# Mutations in a minibinder against a Dendrobium pentatricopeptide repeat protein

The target is a pentatricopeptide repeat-containing protein from Dendrobium, and the sequence used here may be a single domain of it. The binding site lies on helices in the C-terminal part of this sequence, where hydrophobic side chains sit among charged and polar ones.

Target sequence: MYDGCGDIRTAWSLFENMEDKDVISWTAMVAWLANLGQLDQARELFNRMPERDIISWTVMIDEYINENHFKEVLEIFREMQDMSVRPDEFTMVSVLTACANFGYQKST

Starting design, a helical minibinder of 87 residues: SPSIFEVIVDLFANFEPPSPRAQKLMRELAEAAIRYKKAKSRRERRRALEEMRRIVRELLEEVGDDEHNRSFAEAIYRKIEEELEQQ

Structure prediction before any mutation:
């Protein structure tokens, strides 16, 4: 549905006007915003999701890693654990790679 | 039960390294864990696990008696021992 629009405002309007948003439509919009680099909007929509699937968690993690937002990667991972959502092994390798590259950035 | 990878990321999310050496060991642990995941032979997998065990032993020395930090490193050590018994 959202793939037919080249304009983020048009896609957002279509999404907001959908009568029955399911987890698939929520996840597709989050993924689209994240892939466009609209991390704040993607995160805001992600937080609004009534139910989050593993794909939406993975998309947020992958994009935070891609933008070097290591603190946010760890925050999302902690949220997954709090919600008892288990990341798959590919997501784990991506997070571990980010850990190896960025490590703990606050020193005392 | 959580995977060895999940307990390692738990360390990065919750542990506050008490020293620059502890910080370096954490990065080395992540690198060794990636080698473990990508290993193509039983020998490579075991070698990576043994390296991870050595790194965690050194990390435990760095944390001393800090119960919070220690609990995360001990969880990883226990998981490594379980995996080694199964290799």
């Amino acid at each position: 549905m959202y793939d037919g629009c080249g304009d983020i405002r048009t896609a957002w309007s279509l999404f907001e006007n959908m009568e029955d948003k399911d987890v698939i439509s929520w996840t597709a919009m989050v993924a689209w915003l994240a892939n466009l680099g609209q991390l704040d909007q993607a995160r805001e929509l992600f937080n609004r999701m009534p139910e989050r699937d593993i794909i939406s968690w993975t998309v947020m993690i992958d994009e935070y890693i891609n933008e070097n937002h290591f603190k946010e990667v760890l925050e999302i991972f902690r949220e997954m654990q709090d919600m008892s959502v288990r990341p798959d092994e590919f997501t784990m390798v991506s997070v571990l790679t980010a850990c190896a590259n960025f490590g703990y950035q606050k020193s005392t | 039960s959580p995977s060895i990878f999940e307990v390692i990321v738990d360390l990065f999310a919750n542990f506050e390294p008490p020293s620059p050496r502890a910080q370096k060991l954490m990065r080395e642990l992540a690198e060794a864990a990636i080698r473990y995941k990508k290993a193509k032979s039983r020998r490579e997998r075991r070698r990576a696990l043994e390296e991870m065990r050595r790194i965690v032993r050194e990390l435990l020395e760095e944390v001393g008696d800090d119960e919070h930090n220690r609990s995360f490193a001990e969880a990883i050590y226990r998981k490594i021992e379980e995996e080694l018994e199964q290799q």

The binder meets the site mainly through its first and second helices. All structures and outcomes described here are computed, not measured. In each round, a script mutates the best design so far, and the variant is compared with that design.

## Round 1: I34->Q

Binder I34, in helix 2, rests against target L96 and T97. Replacing it with glutamine is predicted to make the design bind much worse.

The variant cannot be placed on the target with confidence, so its contacts are unknown. A likely reason is that a polar amide is costly to bury against leucine, where it finds no side-chain hydrogen-bond partner. The starting design is kept.

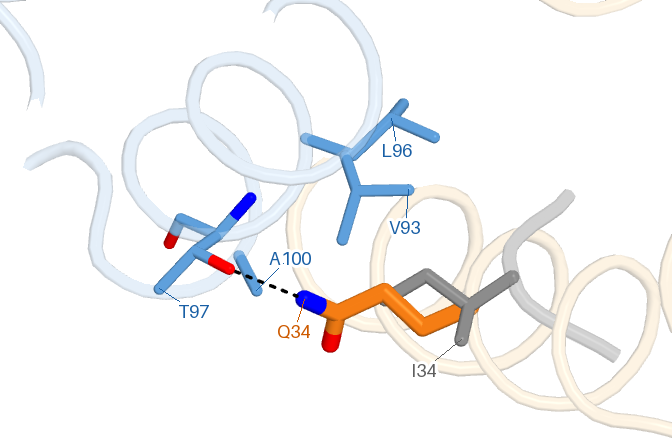
Binder I34->Q is shown near target V93, L96, T97 and A100, with the old side chain in gray, the new one in orange and target residues in blue. Only one of the repeated predictions is pictured each time, with dashes for its possible hydrogen bonds; only those that persist from model to model count as bonds in the text.

## Round 2: F5->G and I34->F

This round removes the ring of binder F5, which lies on target M92 and L96 from helix 1, and puts a ring in place of I34, which touches L96 and T97. The pair is expected to hurt binding.

G5 only grazes the former partners of F5, while F34 contacts target V93 instead of L96 and T97. Both positions thus lose packing on L96, and glycine may also weaken the helix. The two effects cannot be separated, and neither mutation is kept.

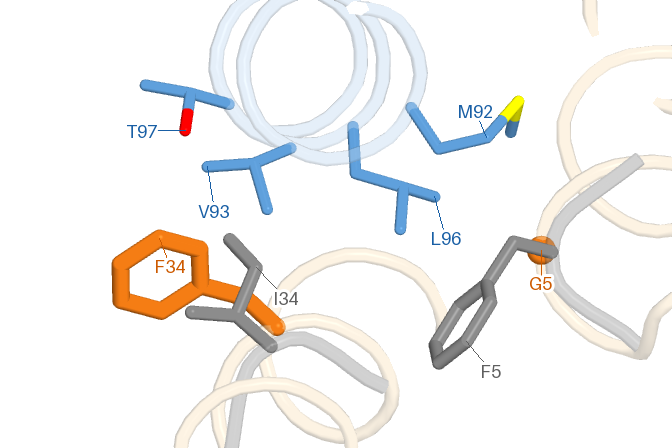
Binder I34->F and F5->G are shown with target M92, V93, L96 and T97.

## Round 3: V9->L

Binder V9, in helix 1, sits in a hydrophobic patch formed by target F77, M92, V95 and L96. With leucine here, the design is predicted to bind worse.

L9 touches the same residues, and binder A13 gains contacts with target F77 and R78, so the contacts do not explain the decline. The space may simply suit the smaller valine, which stays.

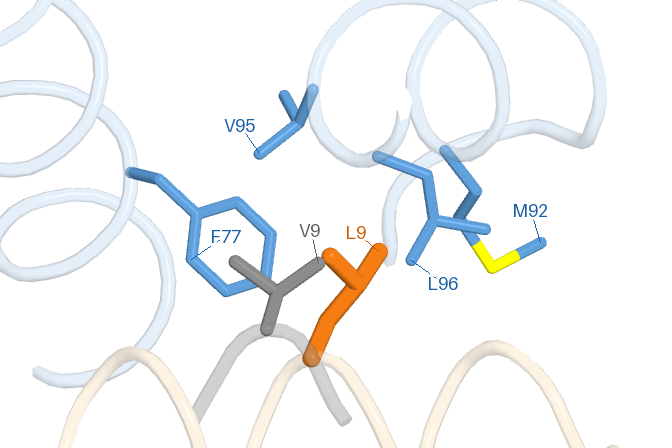
Binder V9->L is shown among target F77, M92, V95 and L96.

## Round 4: E6->Q and R27->Y

Binder E6, in helix 1, forms a salt bridge with target R86 and leans on M92. Binder R27, in helix 2, makes only marginal contact with target A100. Changing them to glutamine and tyrosine is expected to hurt.

The neutral Q6 keeps the M92 contact but loses the salt bridge, while Y27 lies against target C99, F102 and G103. Binder F5 picks up target V93 and binder F12 picks up L96, but binder V9 loses V95 and binder K37 loses E89. The missing charge pair may contribute, although either mutation could be responsible. Both are dropped.

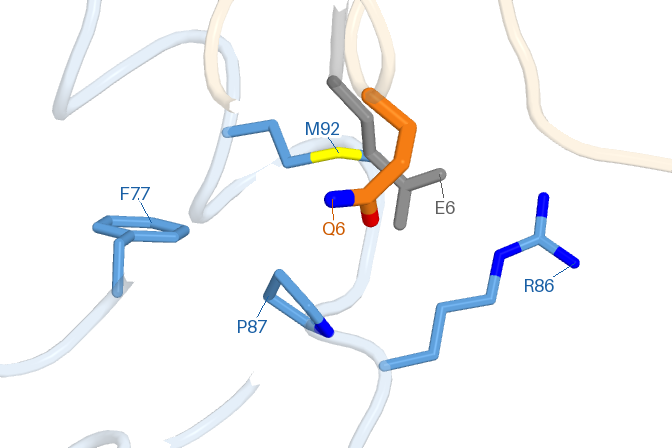
Binder E6->Q is shown with target F77, R86, P87 and M92.

## Round 5: D10->E and A13->V

Two helix 1 residues grow larger: binder D10, which hydrogen-bonds to target Q81, and binder A13, which just brushes target L74 and R78. The variant is predicted to bind about as well as the best design so far.

E10 retains the hydrogen bond and also packs against Q81, and V13 makes fuller contact with L74 and R78. The extra bulk appears to be tolerated without a net benefit, and the starting design remains in place.

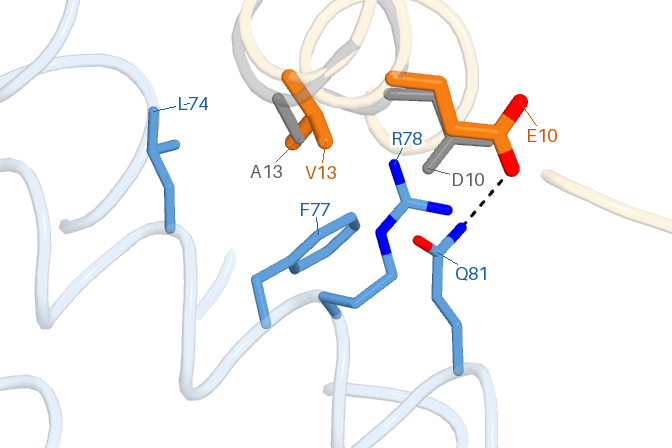
Binder A13->V and D10->E are shown with target L74, F77, R78 and Q81.

## Round 6: Q23->V and I34->M

In helix 2, binder Q23, which scarcely reaches target Y104, becomes valine. Binder I34, the partner of target L96 and T97, becomes methionine. Together they are predicted to make binding much worse.

No reliable bound structure emerges. Methionine is hydrophobic but lacks the branched shape of isoleucine, and valine favors a helix less than glutamine does. Either could matter, and neither mutation is carried forward.

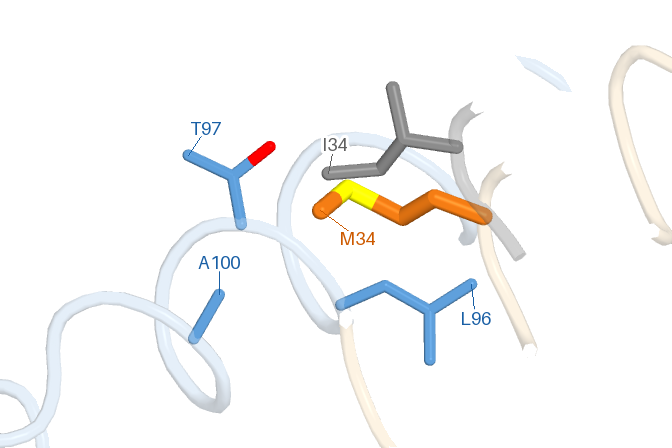
Binder I34->M is shown near target L96, T97 and A100.

## Round 7: E6->D

Binder E6, which pairs with target R86 and touches M92, is shortened by one methylene group while keeping its charge. The design is predicted to bind better.

D6 preserves the salt bridge to R86 and packs against target Q81 in place of M92. Meanwhile, binder K37 gains a contact with M92. The shorter side chain probably fits this polar edge more closely and has less flexibility to lose on binding. This variant becomes the best design so far.

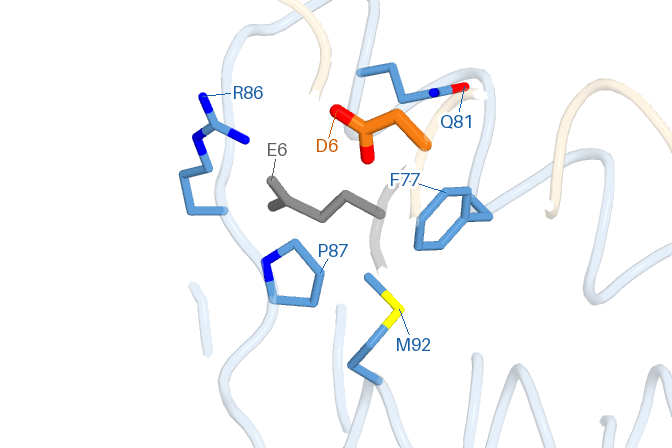
Binder E6->D is shown with target F77, Q81, R86, P87 and M92.

## Round 8: Q23->Y

In the design carrying D6, binder Q23 in helix 2 has no consistent contact with the target. Tyrosine at this position is expected to hurt binding badly.

Y23 does reach target Y104, and nothing in the contacts accounts for the loss. An added aromatic contact is therefore no guarantee of a better prediction. Q23 is retained.

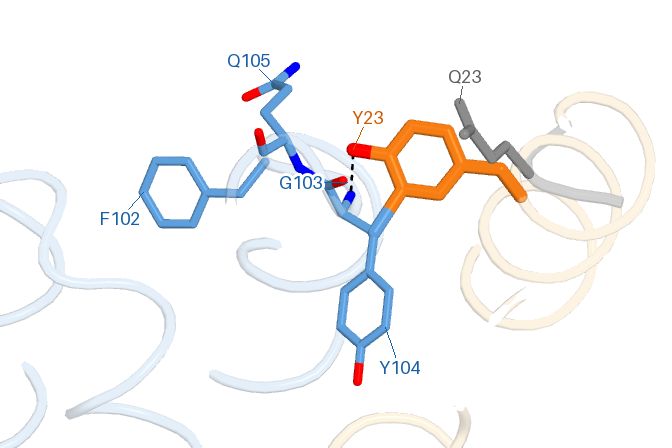
Binder Q23->Y is shown beside target F102, G103, Y104 and Q105.

## Round 9: R27->P

Binder R27 now rests on target A100 from within helix 2. With proline in its place, the variant is predicted to bind much worse.

P27 touches target A100 and G103, and binder M26 reaches target Y104, while binder K37 loses M92. Proline lacks the backbone NH needed for a helical hydrogen bond, so strain in helix 2 is a plausible cause. The mutation is discarded.

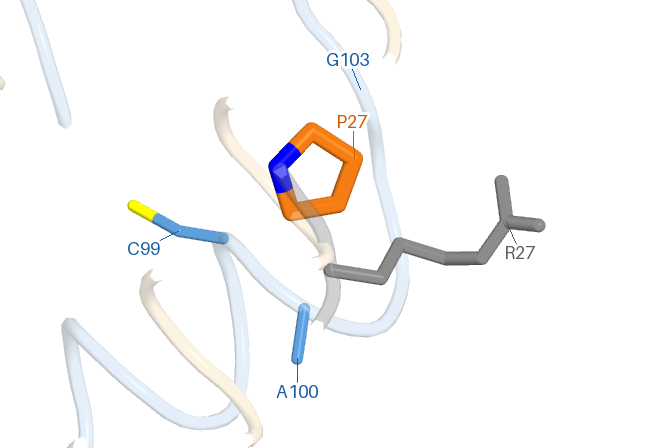
Binder R27->P is shown with target C99, A100 and G103.

## Round 10: F5->H and E16->P

Histidine replaces binder F5, which covers target M92 and L96. Proline replaces binder E16, a loop residue with no lasting target contact. The combination is expected to hurt.

H5 still meets M92 and L96, and P16 only skims target Y104. Binder D6 loses its packing on target Q81, and binder A13 loses target L74. A more polar ring may suit the hydrophobic patch less well, but proline could also distort the loop. Neither change is adopted.

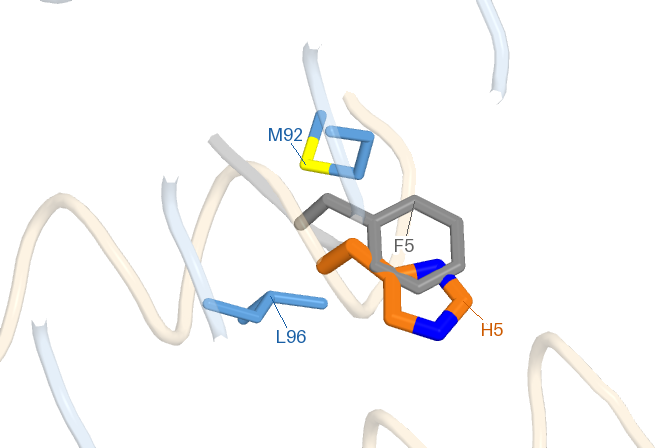
Binder F5->H is shown against target M92 and L96.

## Round 11: F5->L and R27->M

Binder F5, on target M92 and L96, becomes leucine, and binder R27, on target A100, becomes methionine. The resulting design is predicted to bind much worse.

Its position on the target is too uncertain for contacts to be assigned. Leucine may not fill the space of the phenyl ring, and methionine removes a charge from helix 2, but the round cannot distinguish these explanations. The best design so far still carries only E6->D.

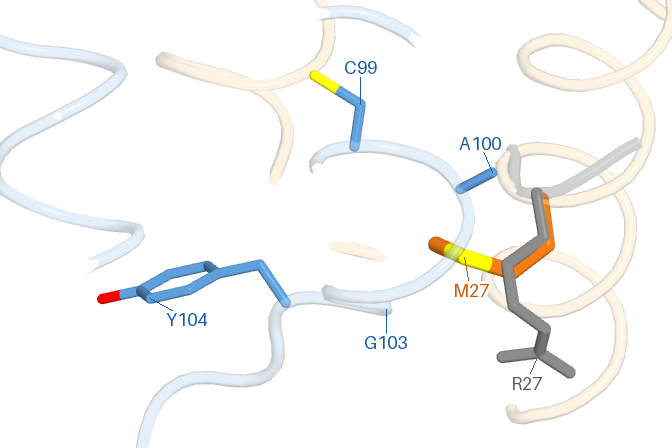
Binder R27->M is shown with target C99, A100, G103 and Y104, with the variant superimposed on the earlier design's pose.

## Round 12: A13->L and K37->V

Binder A13, in helix 1, touches target L74, and binder K37, in helix 2, lies along target E89 and M92. Changing them to leucine and valine is expected to help.

L13 reaches both L74 and R78, V37 keeps the contacts with E89 and M92, and the binder shifts on the target. The backbone at binder F12 and F15 now hydrogen-bonds to target K106, and binder V9 gains target R78. Binder R27 loses A100, and binder I34 loses T97.

The gain may come from better hydrophobic packing, from the new hydrogen bonds, or from both. Neither mutation is tested alone, and both join D6 in the best design so far.

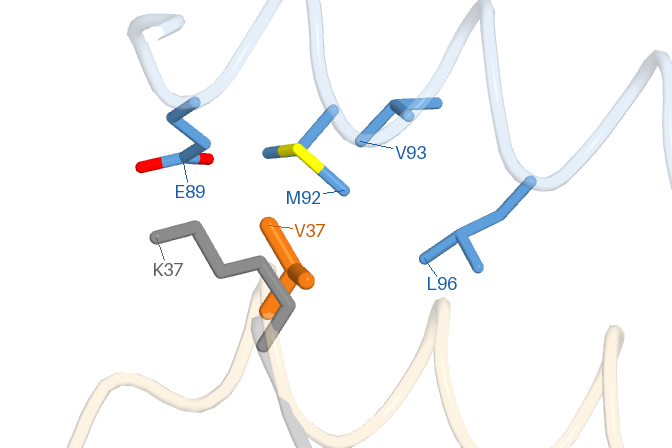
Binder K37->V is shown with target E89, M92, V93 and L96.

## Round 13: I8->R and D10->F

In helix 1, binder I8 lightly touches target L96, and binder D10 now forms a salt bridge with target R78. With arginine at 8 and phenylalanine at 10, the design is predicted to bind much worse.

The calculation gives no trustworthy placement. Phenylalanine cannot form the salt bridge, and arginine brings a charge near a hydrophobic surface, so either could be damaging. I8 and D10 stay.

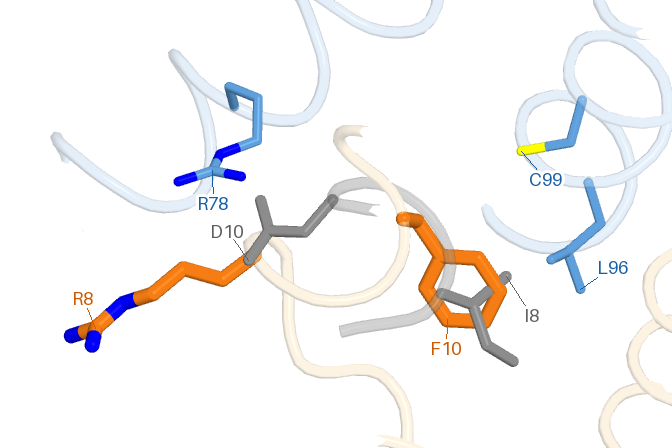
Binder D10->F and I8->R are shown with target R78, L96 and C99, with the variant overlaid on the earlier design's pose.

## Round 14: I80->V

Binder I80 lies in helix 4 and makes no regular contact with the target. Trimming it to valine is expected to make little difference.

V80 also stays clear of the target, although binder V9 loses its contact with target R78. A conservative change away from the interface seems to be tolerated, but it is not carried forward.

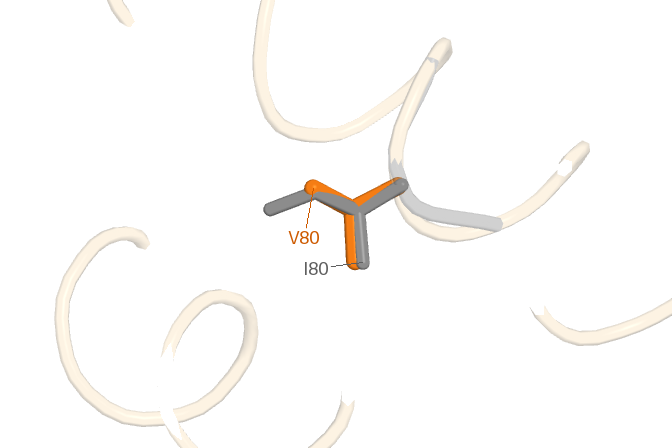
Binder I80->V is shown, with no target residue near enough to draw.

## Round 15: D6->T and M26->E

Binder D6 at this stage packs against target Q81 and hydrogen-bonds to it, no longer pairing with R86. Binder M26, in helix 2, has no stable target contact. With threonine at 6 and glutamate at 26, the variant is predicted to bind better.

T6 keeps the hydrogen bond to Q81 and packs on target R78, while E26 forms a salt bridge with target K106. Binder D10 adds packing on R78 as binder L13 loses it. The new charge pair is a plausible source of the gain, as is threonine's combination of a hydroxyl and a methyl group. Their separate effects are unknown, and both enter the best design so far.

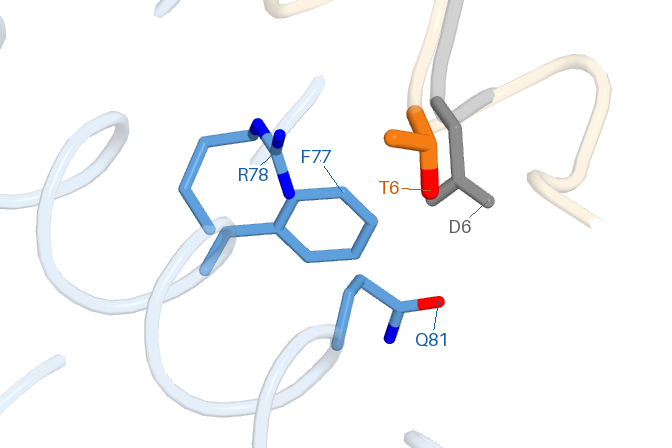
Binder D6->T is shown with target F77, R78 and Q81.

## Round 16: E16->D

Binder E16, in the loop after helix 1, has no persistent contact with the target. Shortening it to aspartate leaves predicted binding essentially unchanged.

D16 likewise finds no steady partner and carries the same charge, which probably explains the lack of effect. E16 is kept.

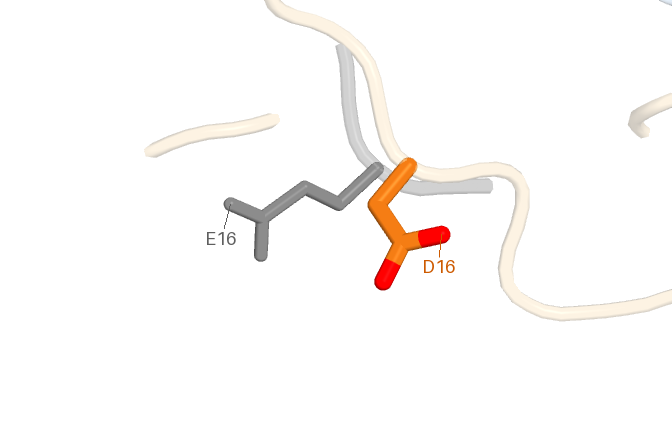
Binder E16->D is shown, with no target residue close enough to appear.

## The final design and what the target favors

The best design overall comes from round 15 and differs from the start by E6->T, A13->L, M26->E and K37->V. It is predicted to bind much better than the starting design, and its interface is modelled with confidence.

Final sequence: SPSIFTVIVDLFLNFEPPSPRAQKLERELAEAAIRYVKAKSRRERRRALEEMRRIVRELLEEVGDDEHNRSFAEAIYRKIEEELEQQ

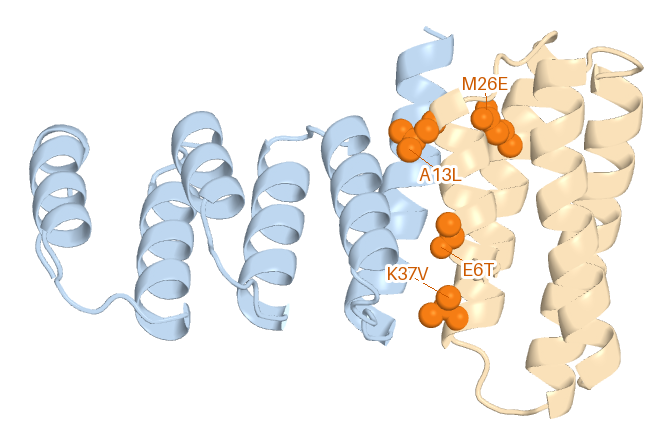
The final complex is shown with the target in pale blue, the binder in pale orange and the side chains that differ from the start as orange spheres.

The predictions favor a closely fitted hydrophobic center. From helix 1, binder F5 covers target F77, M92 and L96, while V9 and L13 meet the surface around target L74, and F12 lies on target C99 and G103. From helix 2, binder A30 and A33 sit against target A100 and L96, I34 contacts target V93 and L96, and V37 meets target E89 and M92. Shape appears to matter as well as hydrophobicity, since valine outperforms leucine at position 9. Every variant replacing F5 or I34 also fares worse, although only I34->Q is tested alone.

Around this center, the predictions favor complementary polar groups. A short hydrogen-bonding side chain at binder position 6 suits target Q81. Acidic residues at binder positions 10 and 26 pair with target R78 and K106, and binder K40 pairs with target E89. Target K106 also hydrogen-bonds to the binder backbone at F12 and F15.

The predictions argue against glutamine at binder position 34, tyrosine at 23 and proline at 27, and against combining arginine at 8 with phenylalanine at 10. Conservative mutations at positions 16 and 80, which do not engage the target, offer no predicted advantage.